# Reshaping a minibinder for a Chloroflexota discoidin domain protein

The target is a discoidin domain-containing protein from a Chloroflexota bacterium.

Target sequence: MIQGEWKDAVIEKDGTVSAEVDLGRAYDTLIVIIPTIDEASVNVQVAEKTGGTFQDLYLTSLTDGDDDKPITTAGTGGATWTVPIGGFQFIKIKTSAAQTTAAVTFRVCGVRS

Starting binder: MSEESEMEEEFEEMADNMAKQKLTFQEMLATLQVFFEHFIKEGLFKNEENLKAAEKFLKQMRQYGKEHMPDFNETQFQKFEEKLMRKVRKAQ

In silico complex, binder last:
Amino acid sequence: MIQGEWKDAVIEKDGTVSAEVDLGRAYDTLIVIIPTIDEASVNVQVAEKTGGTFQDLYLTSLTDGDDDKPITTAGTGGATWTVPIGGFQFIKIKTSAAQTTAAVTFRVCGVRS
Amino acid sequence: MSEESEMEEEFEEMADNMAKQKLTFQEMLATLQVFFEHFIKEGLFKNEENLKAAEKFLKQMRQYGKEHMPDFNETQFQKFEEKLMRKVRKAQ
């Protein structure tokens, strides 16, 4: 297995989306350490290049037509989450609700098996 | 990658990366969880030598965490290790 560098993904106070994180290369899986957050679900946005258009990541199934967006159950964090990211290099962390208490720093790392 | 020498190499690379990046305790636990789940899925712990290597490696990580990680929590590591090794032995 190949593990990348751990990086900060910061959602500023009152925000819902982090700044862009460059994982340094394409990875299959993202490890996300979710800090204490205001109650929200967490999902990942992806882009093909730096400064590109970021879109919510969906898992595509060839057989069931379901548009599955990898997303946590809403909660207050303090958990580790692993999520397939389909070979993207550039990601953002997104919360379903604004983080009004304080800026929150997620720790993220790409992994390739 | 099922050979016993390759498992020891995986552990050595993981330890080197943790030291190089100066990982926090929570980052170490997340790393261990992801790698061991992968090793279980690949059936690598059906080999008794790999099981022994894993036990040795976790002792090394406990010591490393105690010495280098300000957020290290020995009780949390012990509970984590017990849960992790229970899964490893069940998959054996």

All structures and binding effects here are computed rather than measured, and they may be mistaken.

## 1. Gln21→Leu/Phe35→Val

Gln21, on the binder's first helix, hydrogen-bonds to the backbone of target Gly4 and Trp6 and rests against Glu5. Phe35, on the second helix, covers target Met1 and Gln3.

Gln21→Leu/Phe35→Val makes predicted binding much weaker, and no reliable bound structure emerges. Leucine's side chain cannot form hydrogen bonds and valine is far smaller than phenylalanine, so either swap could be responsible.

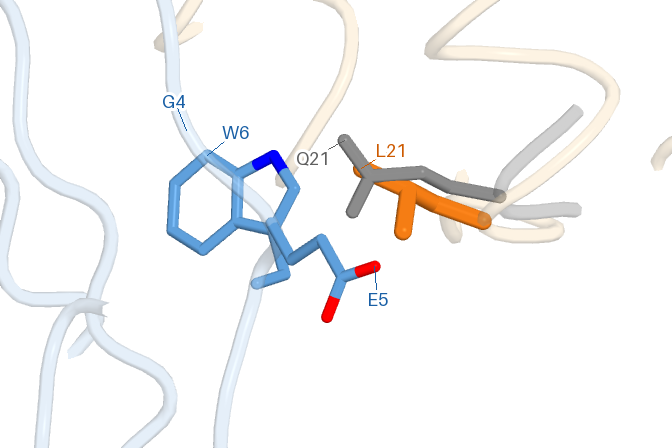
Gln21→Leu near target Gly4, Glu5 and Trp6, with the old side chain gray, the new one orange and target residues blue. Dashes in these pictures mark polar contacts in a single prediction; the description keeps to bonds found in a majority of the models.

## 2. Glu13→Asp

Glu13, on the binder's first helix, has no lasting contact with the target.

Were the binder to take on Glu13→Asp, the predicted result would be essentially no change in binding. Aspartate keeps the charge and likewise makes no lasting contact. The starting design remains the current lead.

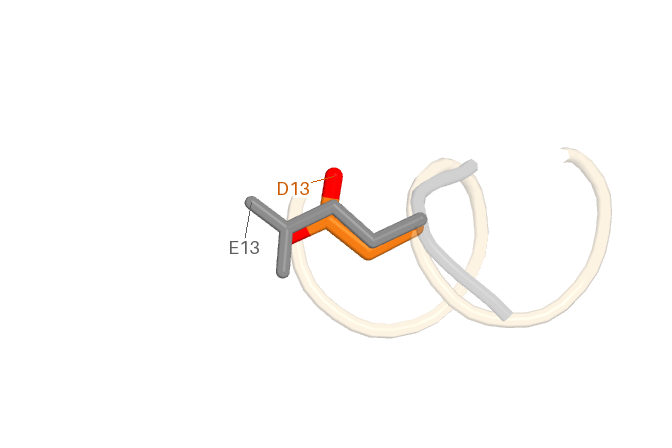
Glu13→Asp, with no target residue near enough to draw.

## 3. Glu10→Tyr/Glu27→Leu

The binder's Glu10, on the first helix, hydrogen-bonds to the backbone of target Met1. Glu27, on the second, lies against target Trp6 and Ile33 and forms a salt bridge with Arg107.

Put simply, this pair is predicted to make the binder stick far less tightly. The model cannot place it with confidence. Leucine has no charge to offer Arg107, a plausible cause, although the swaps are not tested separately.

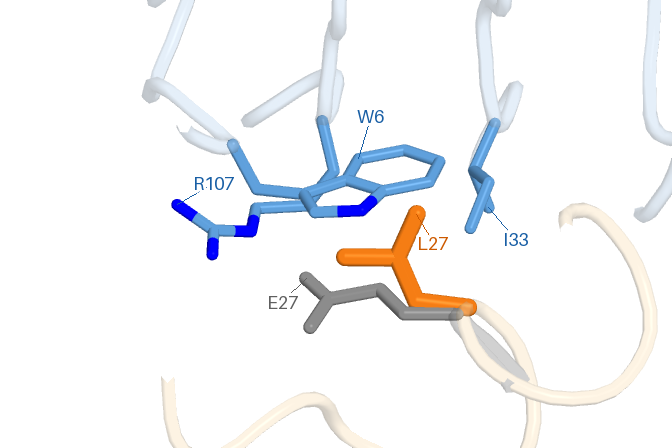
Glu27→Leu by target Trp6, Ile33 and Arg107, with the mutant overlaid on the earlier design's pose.

## 4. Phe35→Met

Here only the binder's Phe35 changes, the ring that spans target Met1 and Gln3.

If this swap were made, binding would probably be compromised, according to the model. Methionine touches only Met1. Binder Glu10 gains packing on Met1, but two hydrogen bonds disappear: binder Asn17 to target Gln3, and binder Gln21 to the Gly4 backbone. The broad ring may help hold this stretch of the target against those polar groups.

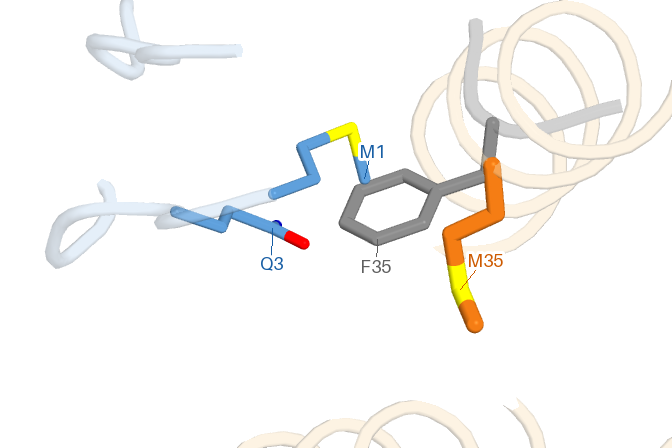
Phe35→Met beside target Met1 and Gln3.

## 5. Glu10→Asp/Gln21→Val

Both original binder residues grip the target's backbone, Glu10 at Met1 and Gln21 at Gly4 and Trp6.

The model says these swaps greatly weaken the interface, leaving no dependable pose. Aspartate has a shorter reach and valine has no polar tip, so both grips may fail together.

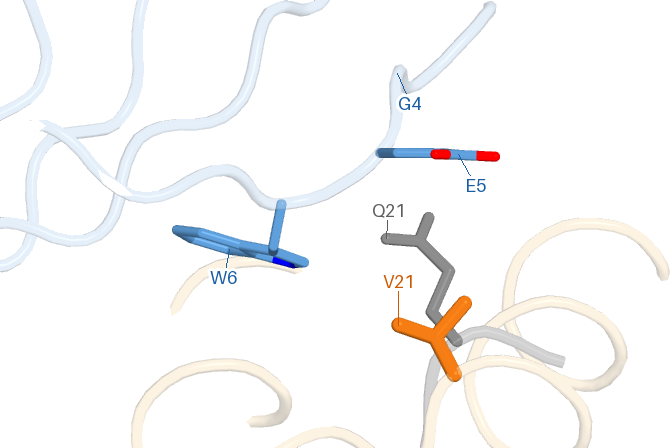
Gln21→Val beside target Gly4, Glu5 and Trp6.

## 6. Ala30→Glu

Ala30, on the binder's second helix, sets its methyl group against target Trp6.

Ala30→Glu makes computed binding much weaker. With no trustworthy complex to inspect, the reason is an inference: a long, charged side chain probably fits poorly in this close, largely nonpolar spot.

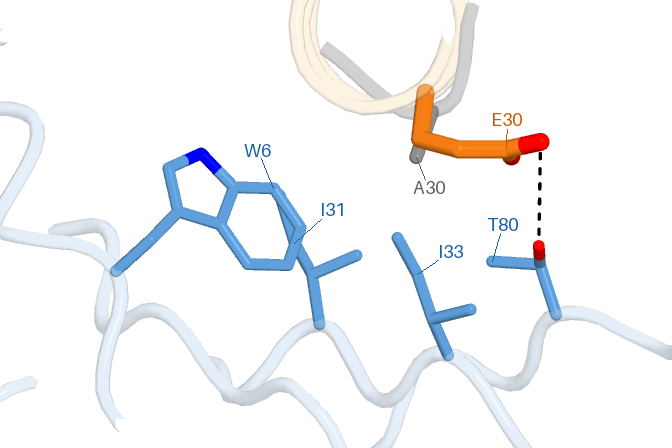
Ala30→Glu among target Trp6, Ile31, Ile33 and Thr80.

## 7. Glu10→His/Gln21→Arg

This mutant puts other polar residues in place of binder Glu10 and Gln21, which bond to the backbone of target Met1, Gly4 and Trp6.

Were the binder to take on both, the expected result would be a large loss of binding. No convincing pose is found. Glutamine's amide both donates and accepts hydrogen bonds, whereas the longer arginine side chain only donates. That may matter, but His10 could share the blame.

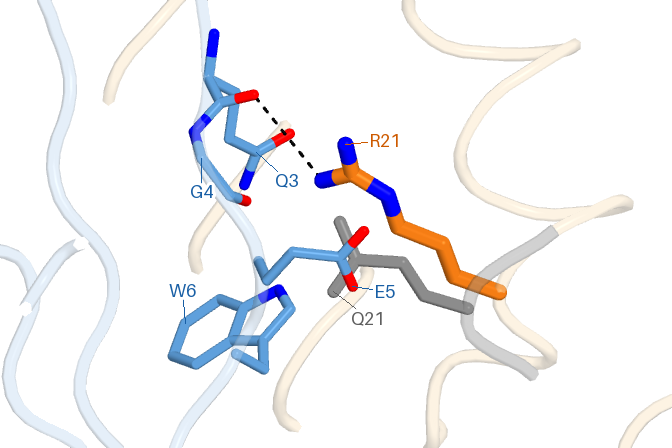
Gln21→Arg near target Gln3, Gly4, Glu5 and Trp6.

## 8. Asn17→Leu/Gln26→Asp

Asn17, on the binder's first helix, hydrogen-bonds to target Gln3. Gln26, on the second, only grazes target Ile33.

In short, the modelled binder sticks less tightly with these swaps. Leu17 merely brushes Gln3 and Gly4, while Asp26 stays at the fringe of Ile33. The missing hydrogen bond is the likelier cause, though the added charge might contribute.

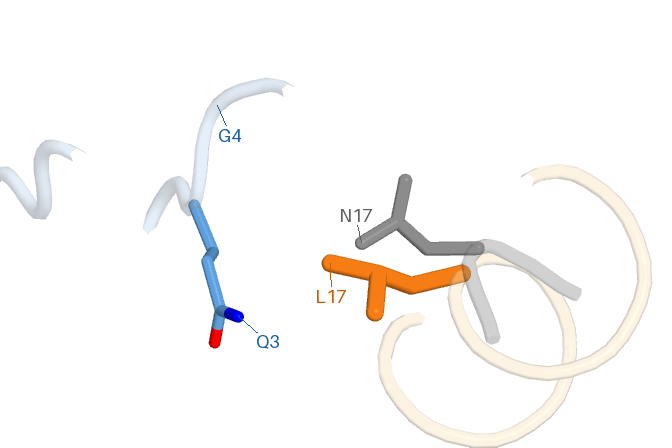
Asn17→Leu beside target Gln3 and Gly4.

## 9. Glu10→Tyr/Phe35→Thr

Binder Glu10 and Phe35 both meet target Met1, and the ring also reaches Gln3.

If these swaps were made, predicted binding would probably suffer. Tyr10 keeps the backbone hydrogen bond and adds packing on Met1, but Thr35 touches only Met1. The bonds from binder Asn17 to Gln3 and Gln21 to Gly4 vanish, just as with Phe35→Met, which casts suspicion on the loss of the ring.

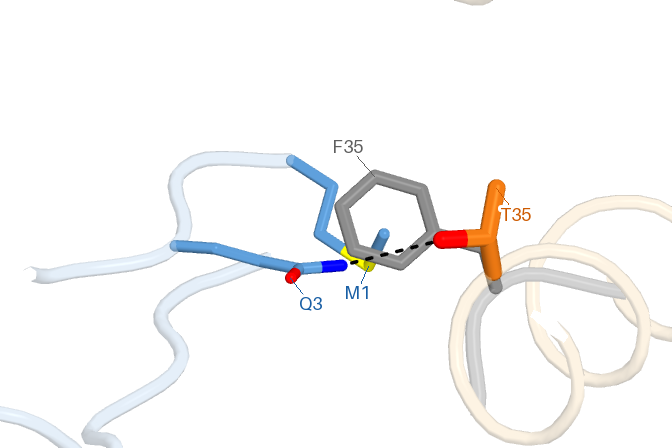
Phe35→Thr beside target Met1 and Gln3.

## 10. Glu27→Asn/Phe35→Val

The binder's Glu27 pairs with target Arg107 and leans on Trp6 and Ile33, while Phe35 covers Met1 and Gln3.

The model says this combination severely weakens the interface, and it settles on no credible arrangement. Asparagine is shorter and uncharged, and valine lacks the ring's reach, so two anchors are probably disturbed at once.

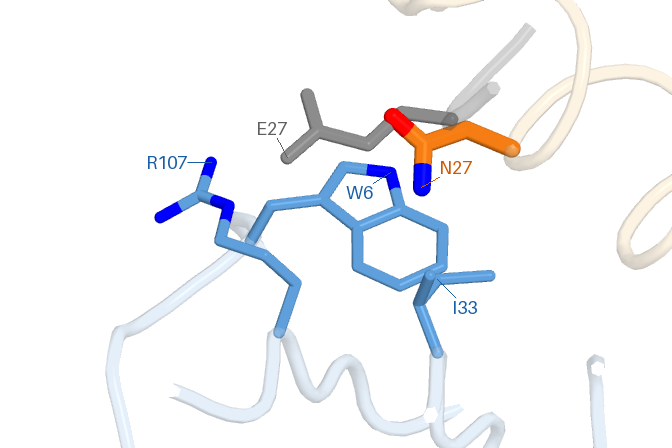
Glu27→Asn near target Trp6, Ile33 and Arg107.

## 11. Glu27→Val

This time binder Glu27, the neighbor of target Trp6, Ile33 and Arg107, changes alone.

Glu27→Val makes predicted binding far weaker, with no reliable pose, so losing glutamate here is damaging by itself. It seems to suit this mixed surface, laying its carbon stem on the nonpolar residues and offering its charged tip to the arginine.

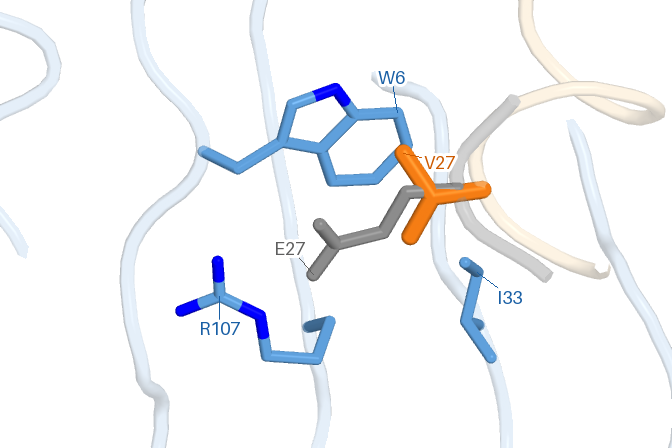
Glu27→Val near target Trp6, Ile33 and Arg107.

## 12. Glu10→Asn/Thr31→Asn

Binder Glu10 bonds to the backbone of target Met1. Thr31, on the second helix, hydrogen-bonds to target Gln3.

With both asparagines, the computed result is a loss of binding. Asn31 bonds to Gln3 and Trp6 and packs against Trp6, while binder Glu27 and Val34 gain packing on target Arg107 and Met1, respectively. However, Asn10 hardly reaches Met1, and the bonds from binder Asn17 to Gln3 and Gln21 to Gly4 break. The first helix's losses seem to outweigh the second's gains.

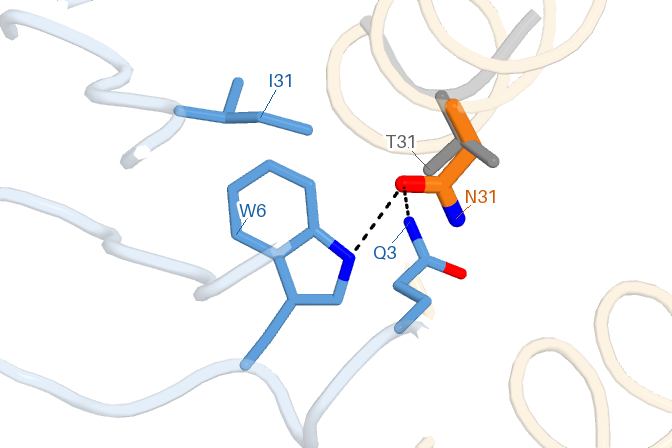
Thr31→Asn among target Gln3, Trp6 and Ile31.

## 13. Lys20→Arg

Lys20 sits on the binder's first helix and makes no persistent contact with the target.

Put simply, Lys20→Arg is predicted to make the binder stick more tightly. Arg20 forms a salt bridge with target Glu5. The charge is unchanged, so arginine's longer reach and broad, forked tip probably make the difference. This mutant becomes the current lead.

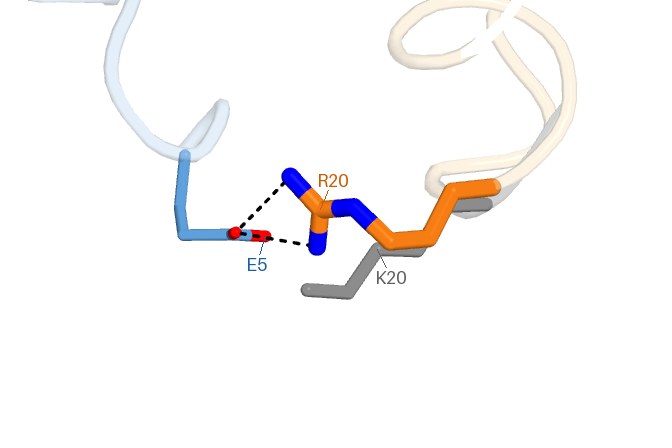
Lys20→Arg beside target Glu5.

## 14. Leu23→Val/Thr31→Val

In the current lead, Leu23 lies in the loop between the first two helices and rests on target Trp6. Binder Thr31 both bonds to and packs against target Gln3.

If these swaps were made, binding would probably improve, by the model's estimate. Val23 only skims Trp6, but Val31 packs against both Gln3 and Trp6. Binder Asn17 shifts its hydrogen bond to the backbone of Gln3 and now packs on that residue too.

Valine resembles threonine with a methyl replacing the hydroxyl, which may suit the neighboring tryptophan, though neither swap can be credited alone. Both join Arg20 in the current lead.

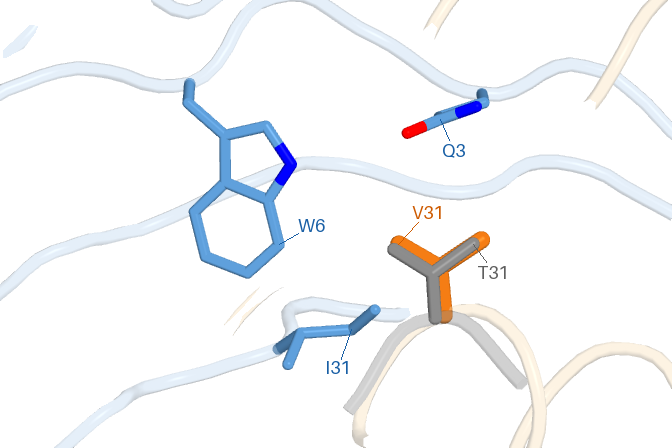
Thr31→Val among target Gln3, Trp6 and Ile31.

## 15. Phe35→Leu/His38→Pro

In the current lead, Phe35 touches target Met1, Gln3 and Val111. His38, a turn further along the second helix, rests on Met1.

The model says this pair weakens the interface. Leu35 retains only Met1, and Pro38 has no stable contact. Binder Glu10 gains packing on Met1, and binder Met14 on Met1 and Gln3, apparently too little to compensate. Proline may also distort the helix.

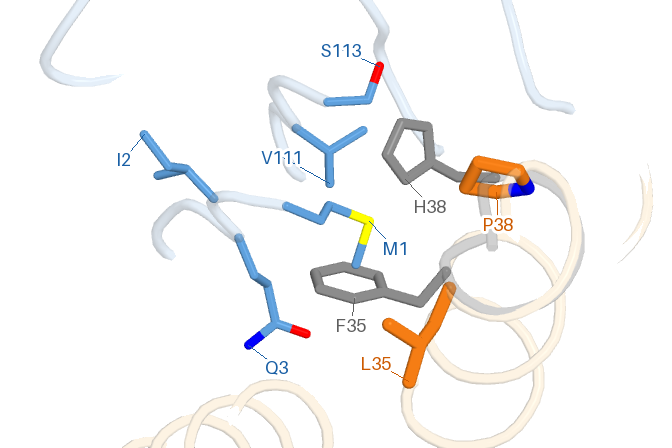
Phe35→Leu/His38→Pro near target Met1, Ile2, Gln3, Val111 and Ser113.

## 16. Glu27→Tyr

Binder Glu27 still lies across target Trp6 and Ile33, salt-bridged to Arg107.

Glu27→Tyr makes predicted binding much weaker, and the bound arrangement becomes uncertain. Tyrosine is bulky and, like every other replacement tried here, lacks the negative charge that probably secures Arg107.

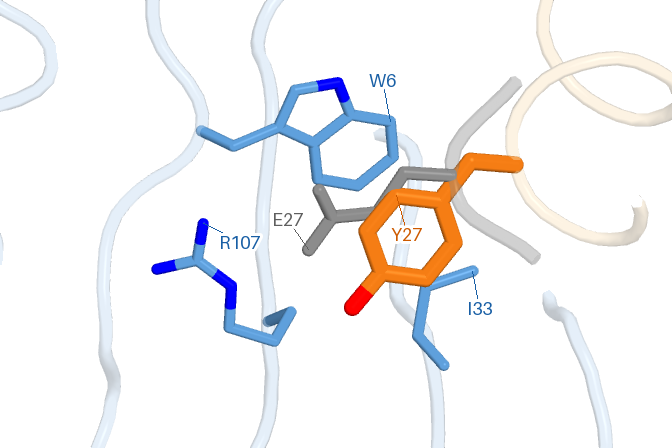
Glu27→Tyr near target Trp6, Ile33 and Arg107.

## What this target wants

The best design is mutant 14, carrying Lys20→Arg/Leu23→Val/Thr31→Val. It is predicted to bind far better than the starting design, with a confidently modelled interface.

Final binder: MSEESEMEEEFEEMADNMARQKVTFQEMLAVLQVFFEHFIKEGLFKNEENLKAAEKFLKQMRQYGKEHMPDFNETQFQKFEEKLMRKVRKAQ

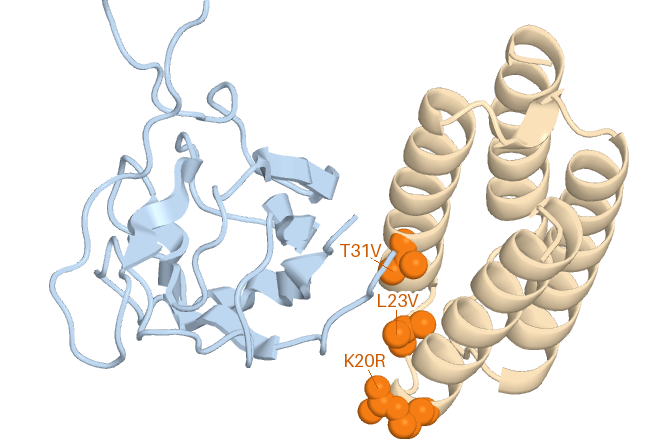
The final complex, with the target pale blue, the binder pale orange and the side chains changed from the start as orange spheres.

On the binder's first helix, the predictions favor polar side chains along the target's N-terminal stretch. Glu10 bonds to the backbone of Met1, Asn17 to that of Gln3, and Gln21 to those of Gly4 and Trp6, while Arg20 pairs with Glu5.

On the second helix, they favor glutamate at 27 for target Arg107, surrounded by close packing. That means a small residue at 30, valine at 31 against target Gln3 and Trp6 (tested only alongside Val23), and phenylalanine at 35 over target Met1, Gln3 and Val111. Binder Val34 adds contact with target Ile31, Thr82 and Val111, and His38 with Met1.

The predictions argue against neutralizing binder Glu27, putting a long, charged residue at 30 or giving up the ring at 35. Replacing Gln21 also looks risky, although it was only ever changed together with another residue.